# Mutating a minibinder against a DUF86 domain-containing protein

Target, a DUF86 domain-containing protein: MYDRSLILELLLEVEEAIRRIERRFEDIAQPDDFMASDEGIDRLDAISMMLIAISENIRRIHKIVGDELFDRYPDVNWSDVKGIRNILAHDYFDIDPEEVYQICSTDIAVLKRELEKMRYDIFQA

Starting binder: MSPEEIREIYLEMIREAKNRRERRELFRELFQAYMEMLEESDDSREIVVVLMRPAEEVLEIRER

Backbone model:
């Protein structure tokens, strides 16, 4: 049995980070919009910090629960989620706006949906 | 130096920044410091806690 209260805390933080990403992505229609203005660049930076927080929390949950739980939600590429830190923070902190756009436009919705399923499955009983 | 102490130092500089470019440069320096700490640390929990603080904490710091 896993420490359910710690897992819940980590999951709720991921859900909050997703909510902040969605809000900051709201008016972004294409990757170039991130770089088109100071506001766009600030949104890119803020989203990137939230992606790091998501990645670190997912790594920590995985360390606690192992592959057993995560294998039940194969629609998410968990290796990609755990690897976000390496993509975003590698050389010179040069954030790739096309990569962030792809994550925000499609991958975040899948992650949100599957984490909601995971939370219900853990705490339904 | 803890992630919280580094954050407070950078937020003070950001509050005094002359323009948006200088603020962004300082913010990115803080982000880089966190990424270096993540590479060197076994425990990322304190870093995630500070990452999850919302932008309105700048306003709350100013109110103190």
């Amino acid at each position: 049995m896993y420490d359910r209260s710690l897992i819940l805390e980590l999951l709720l933080e991921v859900e909050e980070a997703i909510r902040r990403i969605e809000r900051r992505f709201e008016d972004i229609a294409q990757p170039d919009d991130f770089m088109a203005s100071d506001e766009g660049i600030d949104r890119l930076d803020a989203i990137s910090m939230m992606l790091i927080a998501i990645s670190e929390n997912i790594r920590r949950i995985h360390k606690i629960v192992g592959d057993e739980l995560f294998d039940r939600y194969p629609d998410v590429n968990w290796s990609d989620v755990k690897g976000i830190r390496n993509i975003l923070a590698h050389d010179y902190f040069d954030i790739d706006p096309e990569e962030v756009y792809q994550i925000c436009s499609t991958d975040i919705a899948v992650l949100k949906r599957e984490l909601e399923k995971m939370r219900y499955d853990i705490f339904q009983a | 130096m803890s992630p919280e102490e580094i954050r407070e130092i950078y937020l003070e500089m950001i509050r005094e920044a002359k323009n948006r470019r200088e603020r962004r440069e300082l913010f990115r320096e803080l982000f880089q410091a966190y990424m270096e700490m993540l590479e060197e640390s076994d425990d990322s929990r304190e870093i995630v806690v500070v990452l999850m603080r919302p932008a309105e904490e700048v306003l709350e710091i100013r109110e103190r």

All structures and binding effects here are computed, not measured.

## p.Met35Phe and p.Arg45Asp

With p.Met35Phe and p.Arg45Asp, predicted binding is greatly weakened relative to the starting design, which remains the current lead. Binder Met35 originally rests against target Ile52, while binder Arg45 forms salt bridges with target Glu9 and Glu13. Aspartate probably repels those glutamates, although the mutant cannot be placed reliably.

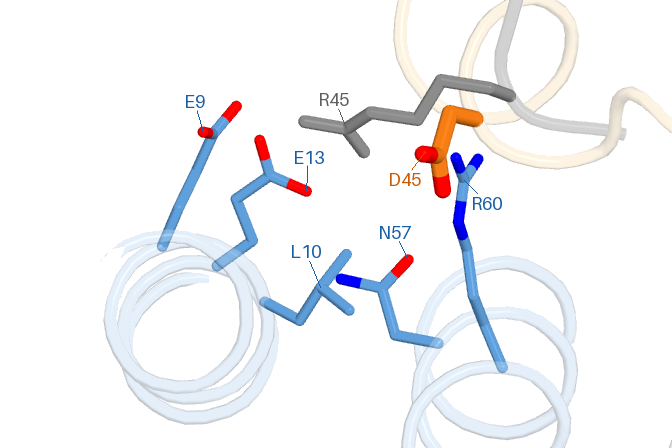
p.Arg45Asp overlaid on the earlier pose, with the old side chain gray, the new one orange, and target residues including Glu9 and Glu13 blue. Throughout, dashed lines are the polar contacts of just the one model drawn; the text follows the consensus of the predictions, so the two can differ.

## p.Arg28His and p.Leu38Asn

The binder bearing p.Arg28His and p.Leu38Asn is predicted to stick far worse than the current lead. Binder Arg28 pairs with target Asp45, and binder Leu38 lies against target Glu56. The new contacts are uncertain, but a shorter, mostly neutral histidine would struggle to keep the salt bridge.

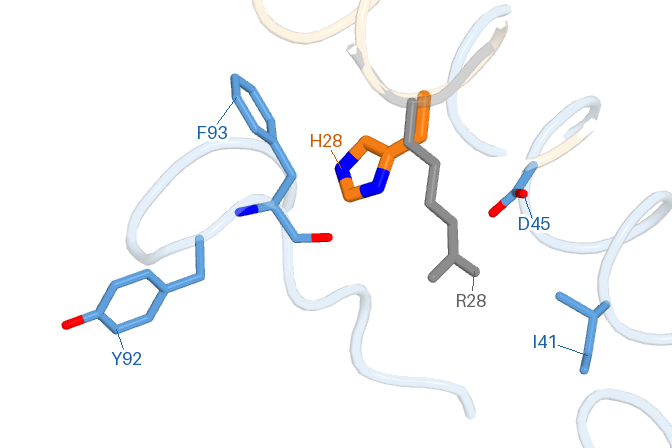
p.Arg28His overlaid on the earlier pose, near target Asp45 and Phe93.

## p.Arg20Leu and p.Arg28Gln

Together, p.Arg20Leu and p.Arg28Gln are likely a setback for modelled binding. The binder's Arg20 and Arg28 pair with target Asp42 and Asp45, respectively. No dependable pose emerges, perhaps because neutral replacements cannot complement this acidic patch.

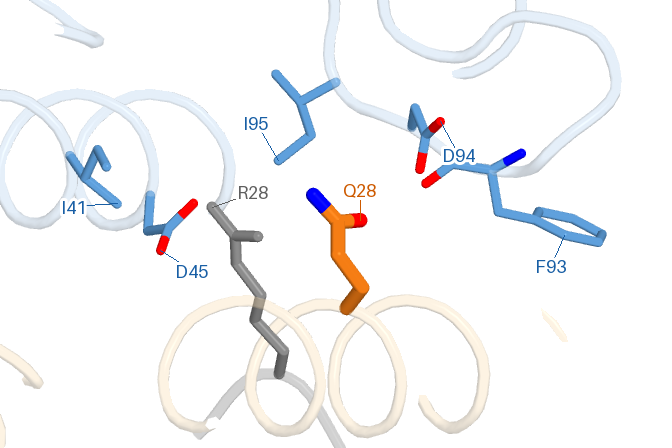
p.Arg28Gln near target Ile41, Asp45 and Phe93.

## p.Met35Leu and p.Met52Val

After p.Met35Leu and p.Met52Val, computed binding is reduced. Binder Met35 meets target Ile52, while binder Met52 spreads across target Glu13, Glu16, Ala17, Met50 and Ala53. Both replacements have less reach, but with the mutant's placement unresolved, the cause is unclear.

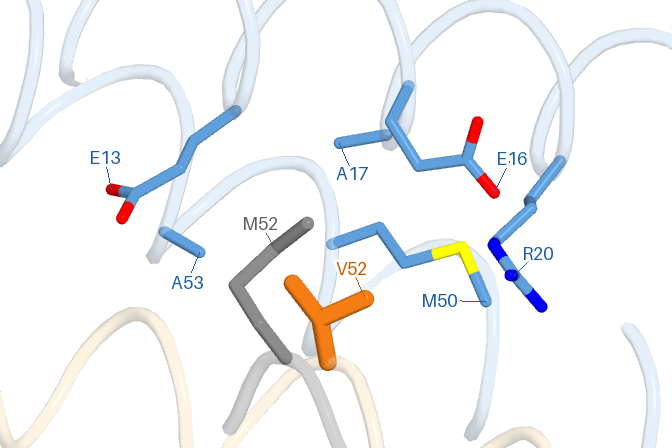
p.Met52Val near target Ala17, Met50 and Ala53.

## p.Gln32Thr and p.Arg45Gln

Judged against the current lead, p.Gln32Thr and p.Arg45Gln confer diminished predicted binding. Binder Gln32 originally touches target Phe93. The new geometry is uncertain, but glutamine cannot reproduce binder Arg45's salt bridges to target Glu9 and Glu13, a plausible cost.

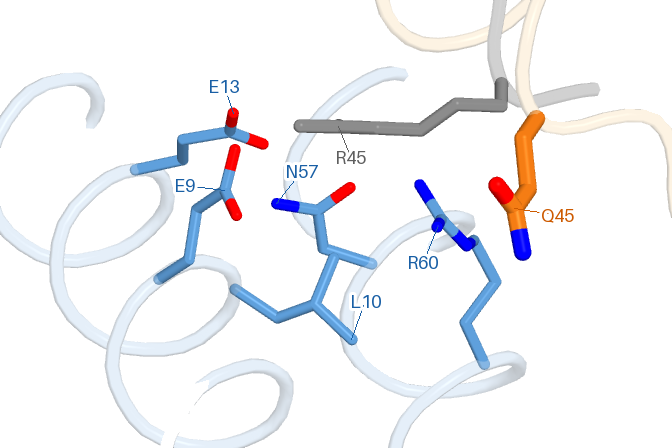
p.Arg45Gln near target Glu9, Leu10 and Glu13.

## p.Arg24Pro and p.Ser44Pro

With p.Arg24Pro and p.Ser44Pro in place, the binder is expected to bind far worse and has no convincing pose. Proline can supply neither binder Arg24's salt bridge to target Asp38 nor binder Ser44's hydrogen bond to target Glu56. It may also distort the second and third helices, where these positions sit.

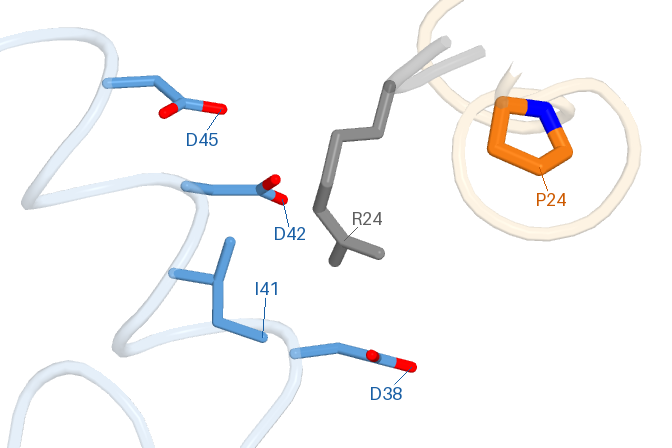
p.Arg24Pro overlaid on the earlier pose, near target Asp38 and Ile41.

## p.Leu38Trp and p.Leu51Trp

For p.Leu38Trp and p.Leu51Trp, the prediction is much weaker binding than the current lead's. Binder Leu38 adjoins target Glu56, and binder Leu51 fits against target Met49 and Ala53. Tryptophan may be too bulky at either site, though no trustworthy pose confirms this.

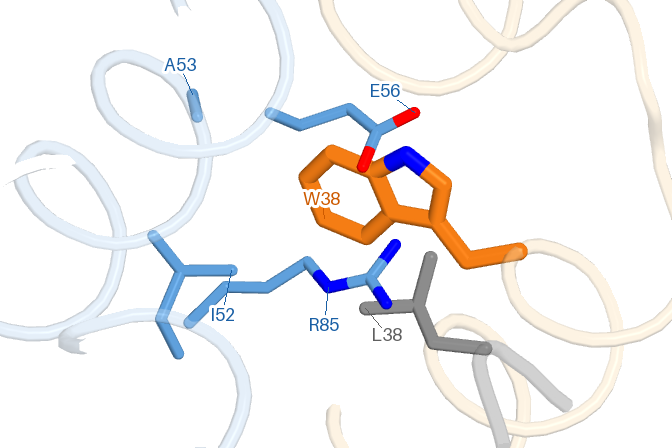
p.Leu38Trp near target Ile52, Glu56 and Arg85.

## p.Arg23Lys and p.Arg28Lys

The mutant carrying p.Arg23Lys and p.Arg28Lys is modelled to hold the target less well than the current lead. Binder Arg23 only grazes target Asp42, whereas binder Arg28 pairs with target Asp45. Lysine preserves charge, so arginine's reach or shape may matter, but the new contacts are unresolved.

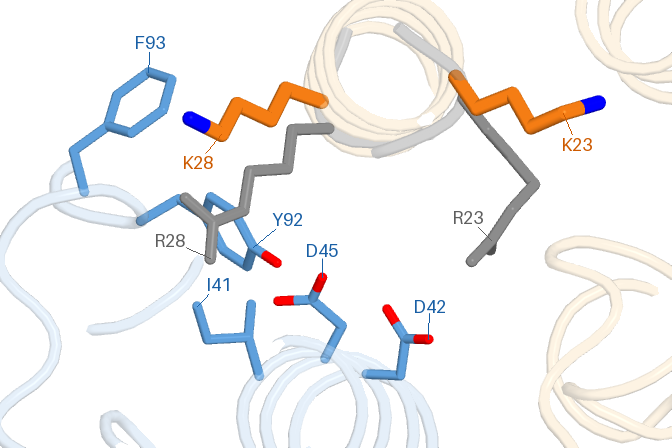
p.Arg28Lys and p.Arg23Lys near target Asp42 and Asp45.

## p.Arg20Lys, p.Phe31Val and p.Leu51Glu

Combining p.Arg20Lys, p.Phe31Val and p.Leu51Glu is a large predicted setback, leaving the pose uncertain. Binder Arg20 pairs with target Asp42, while binder Phe31 and Leu51 together cover target Met49, Ile52 and Ala53. Shrinking one hydrophobic side chain and charging the other probably suits this nonpolar patch poorly.

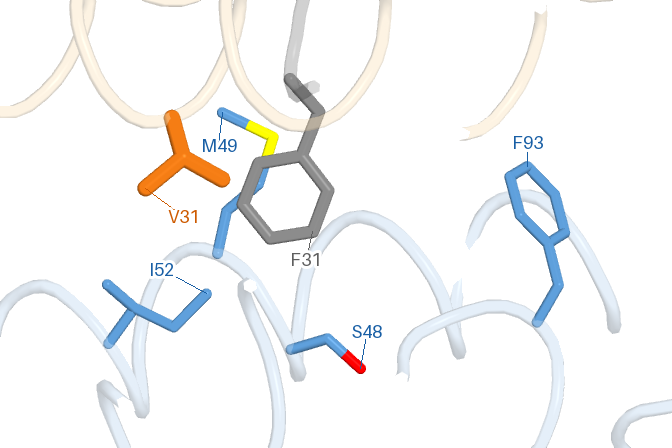
p.Phe31Val near target Met49, Ile52 and Phe93.

## p.Arg23Tyr and p.Phe31Leu

Following p.Arg23Tyr and p.Phe31Leu, computed binding drops sharply. Binder Arg23 hardly reaches the target, so losing binder Phe31's ring against target Met49 and Ile52 is the more obvious suspect. Neither mutation is isolated, however, and the mutant's placement is unreliable.

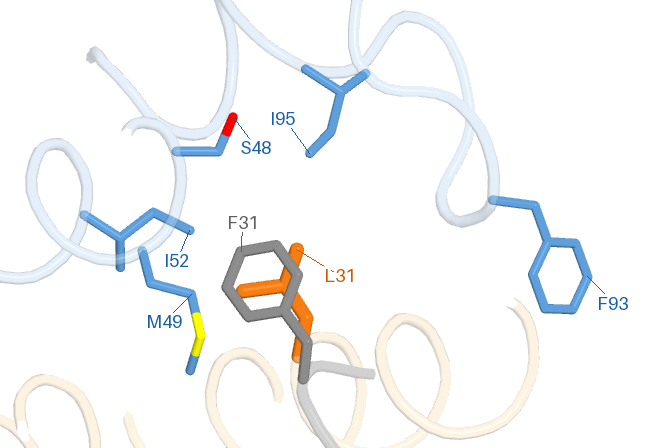
p.Phe31Leu near target Ser48, Met49 and Ile52.

## p.Arg20Lys and p.Ser44Asn

Compared with the current lead, p.Arg20Lys and p.Ser44Asn confer essentially no change in predicted binding, and neither is kept. Binder Lys20 loses arginine's salt bridge to target Asp42 and only brushes target Asp38. Binder Asn44 retains the hydrogen bond to target Glu56 and adds packing there, possibly compensating.

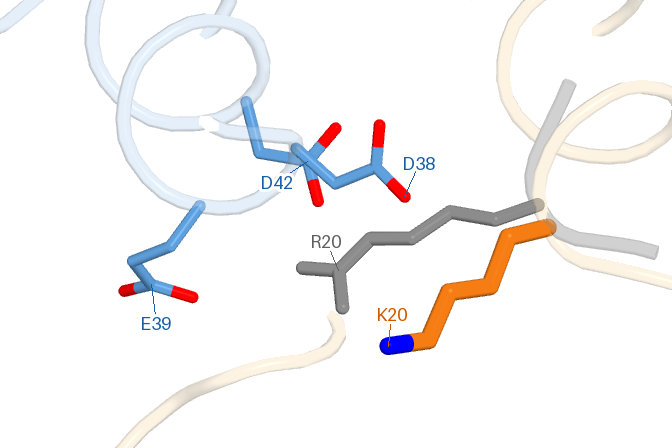
p.Arg20Lys near target Asp38, Glu39 and Asp42.

## p.Arg23Ile, p.Phe27Leu and p.Arg45Ile

Given p.Arg23Ile, p.Phe27Leu and p.Arg45Ile, the binder is expected to bind much worse. Binder Arg23 is peripheral, but Phe27 covers target Asp45 and Met49, and binder Arg45 engages target Glu9 and Glu13. Lost aromatic packing and charge pairing could both contribute, although the new arrangement is unknown.

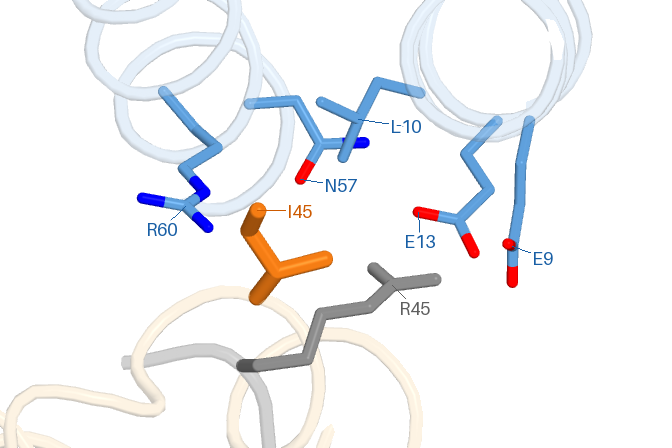
p.Arg45Ile near target Glu9, Leu10 and Glu13.

## p.Met35Leu and p.Leu51Met

With p.Met35Leu and p.Leu51Met, predicted binding is greatly improved, and this mutant becomes the current lead. Binder Leu35 keeps the contact with target Ile52 and adds packing and a backbone hydrogen bond with target Arg85. Binder Met51 still meets target Met49 and Ala53 but also reaches Ile52. Flexible methionine may fit this nonpolar surface more closely, though the credit belongs to the pair.

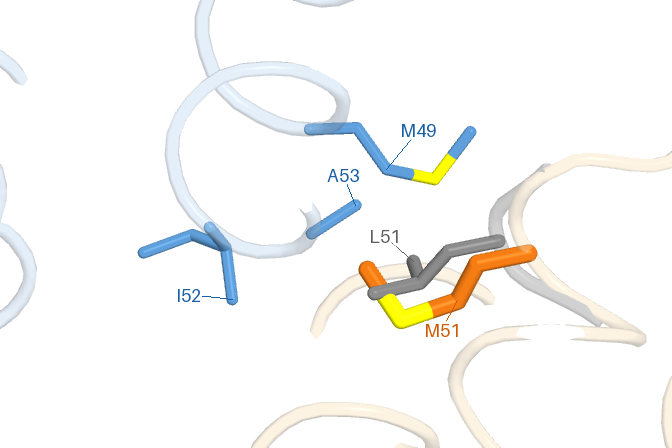
p.Leu51Met near target Met49, Ile52 and Ala53.

## p.Ser44Thr and p.Val58Tyr

The binder bearing p.Ser44Thr and p.Val58Tyr is predicted to stick far worse than the current lead and is set aside. Binder position 44 skims target Glu56 before and after. Binder Tyr58 lies against target Asp42 and hydrogen-bonds to it, where valine has no consistent contact. These contacts do not explain the loss.

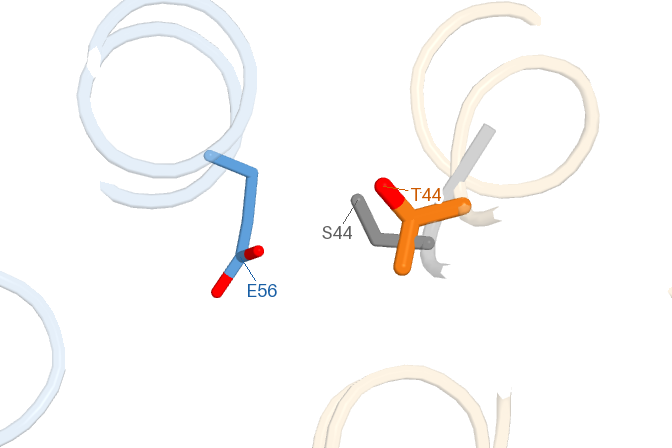
p.Ser44Thr near target Glu56.

## p.Pro54Ala and p.Val58Tyr

Pairing p.Pro54Ala with p.Val58Tyr is a predicted improvement, and both are carried forward. Binder Tyr58 again hydrogen-bonds to target Asp42, while binder position 54 trades a glancing contact with target Arg20 for one with Met49. Since the previous mutant also has this tyrosine, context evidently matters: removing proline may steady the binder's third helix.

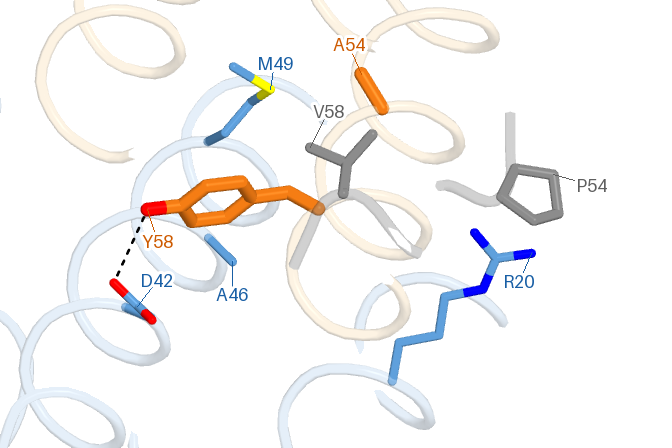
p.Val58Tyr and p.Pro54Ala near target Arg20, Asp42 and Met49.

## p.Ser44Thr and p.Val48Ala

After p.Ser44Thr and p.Val48Ala, computed binding improves, and both join the current lead. Binder Thr44 hydrogen-bonds to target Glu56, which serine only grazes in the preceding lead. Binder Ala48 keeps valine's contact with target Ala53 but releases Glu56. The smaller residue may let threonine approach, which would fit the absence of that bond in the earlier Thr44 mutant.

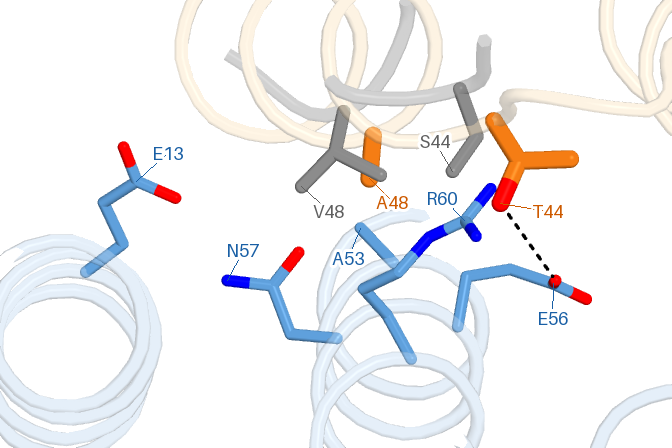
p.Val48Ala and p.Ser44Thr near target Ala53, Glu56 and Arg60.

## p.Val49Arg, p.Met52Val and p.Arg62Val

Judged against the current lead, p.Val49Arg, p.Met52Val and p.Arg62Val confer improved predicted binding, and all are kept. Binder Arg49 turns a marginal contact with target Glu13 into a salt bridge. Binder Val52 covers a smaller patch than methionine, at target Ala17 and Met50. Binder Val62 still touches target Asp42 without arginine's salt bridge, while binder Glu63 gains one with target Arg43. The new charge pairs may outweigh the losses, which include binder Glu39's bridge to target Arg85.

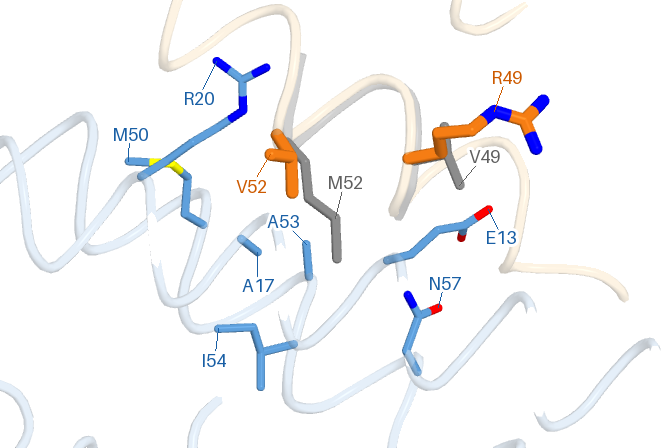
p.Met52Val and p.Val49Arg near target Glu13, Ala17 and Met50.

## p.Leu38Val and p.Tyr58His

With p.Leu38Val and p.Tyr58His in place, the binder is expected to bind about as well as the current lead, which is retained. Binder Val38 preserves the contact with target Glu56, but binder His58 loses tyrosine's hydrogen bond to target Asp42. Gains elsewhere, including a hydrogen bond from binder Thr44 to target Glu56, may offset this.

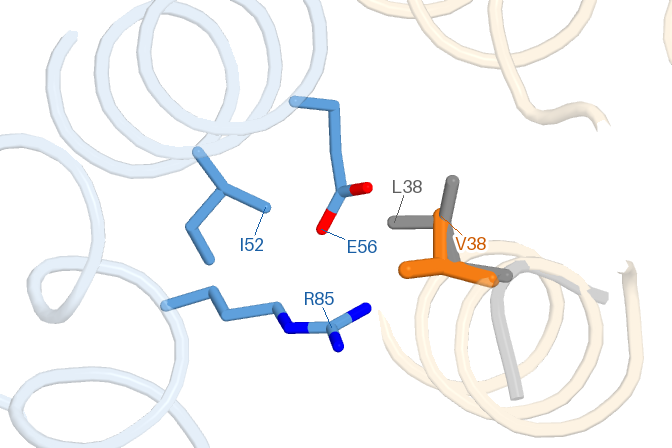
p.Leu38Val near target Ile52, Glu56 and Arg85.

## The final design

The best design carries p.Met35Leu, p.Ser44Thr, p.Val48Ala, p.Val49Arg, p.Leu51Met, p.Met52Val, p.Pro54Ala, p.Val58Tyr and p.Arg62Val. It is predicted to bind far better than the starting binder, with a confidently modelled interface.

Final sequence: MSPEEIREIYLEMIREAKNRRERRELFRELFQAYLEMLEESDDTREIARVMVRAAEEYLEIVER

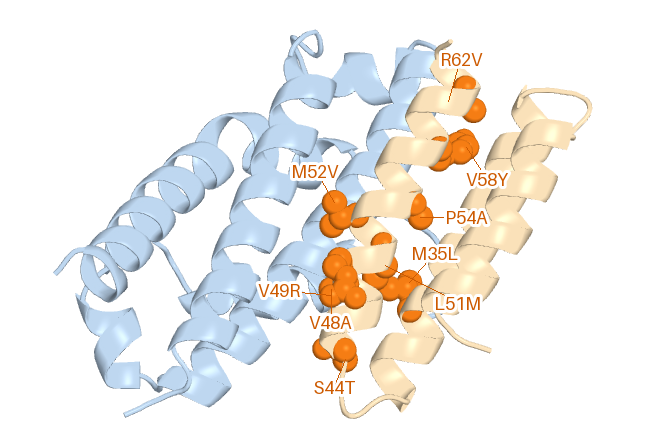
The final complex, with the target pale blue, the binder pale orange and the mutated side chains as orange spheres.

## What this target wants from a binder

The predictions favor a hydrophobic center flanked by charge pairs. Binder Phe27 and Phe31 supply aromatic rings, and Leu35 and Met51 nonpolar chains, around target Met49 and Ile52. Small binder residues, Ala48 and Val52, suit the neighboring surface at target Ala53, Ala17 and Met50.

On the flanks, binder arginines 20, 24 and 28 complement target Asp38, Glu39, Asp42 and Asp45, while binder arginines 45 and 49 serve the patch at target Glu9 and Glu13. Binder Asp43, Glu56 and Glu63 answer target Arg60, Arg24 and Arg43. Binder position 44 appears to suit a small hydrogen-bonding residue, whereas Tyr58's hydrogen bond seems dispensable.

The predictions disfavor mutants that replace binder Arg28 or Arg45, shrink the central phenylalanines, put tryptophan or glutamate at position 51, or add helical prolines. Because mutations always come in groups, these are inferences, and combinations matter: p.Met35Leu, p.Met52Val, p.Ser44Thr and p.Val58Tyr each appear in both a predicted loss and a predicted gain.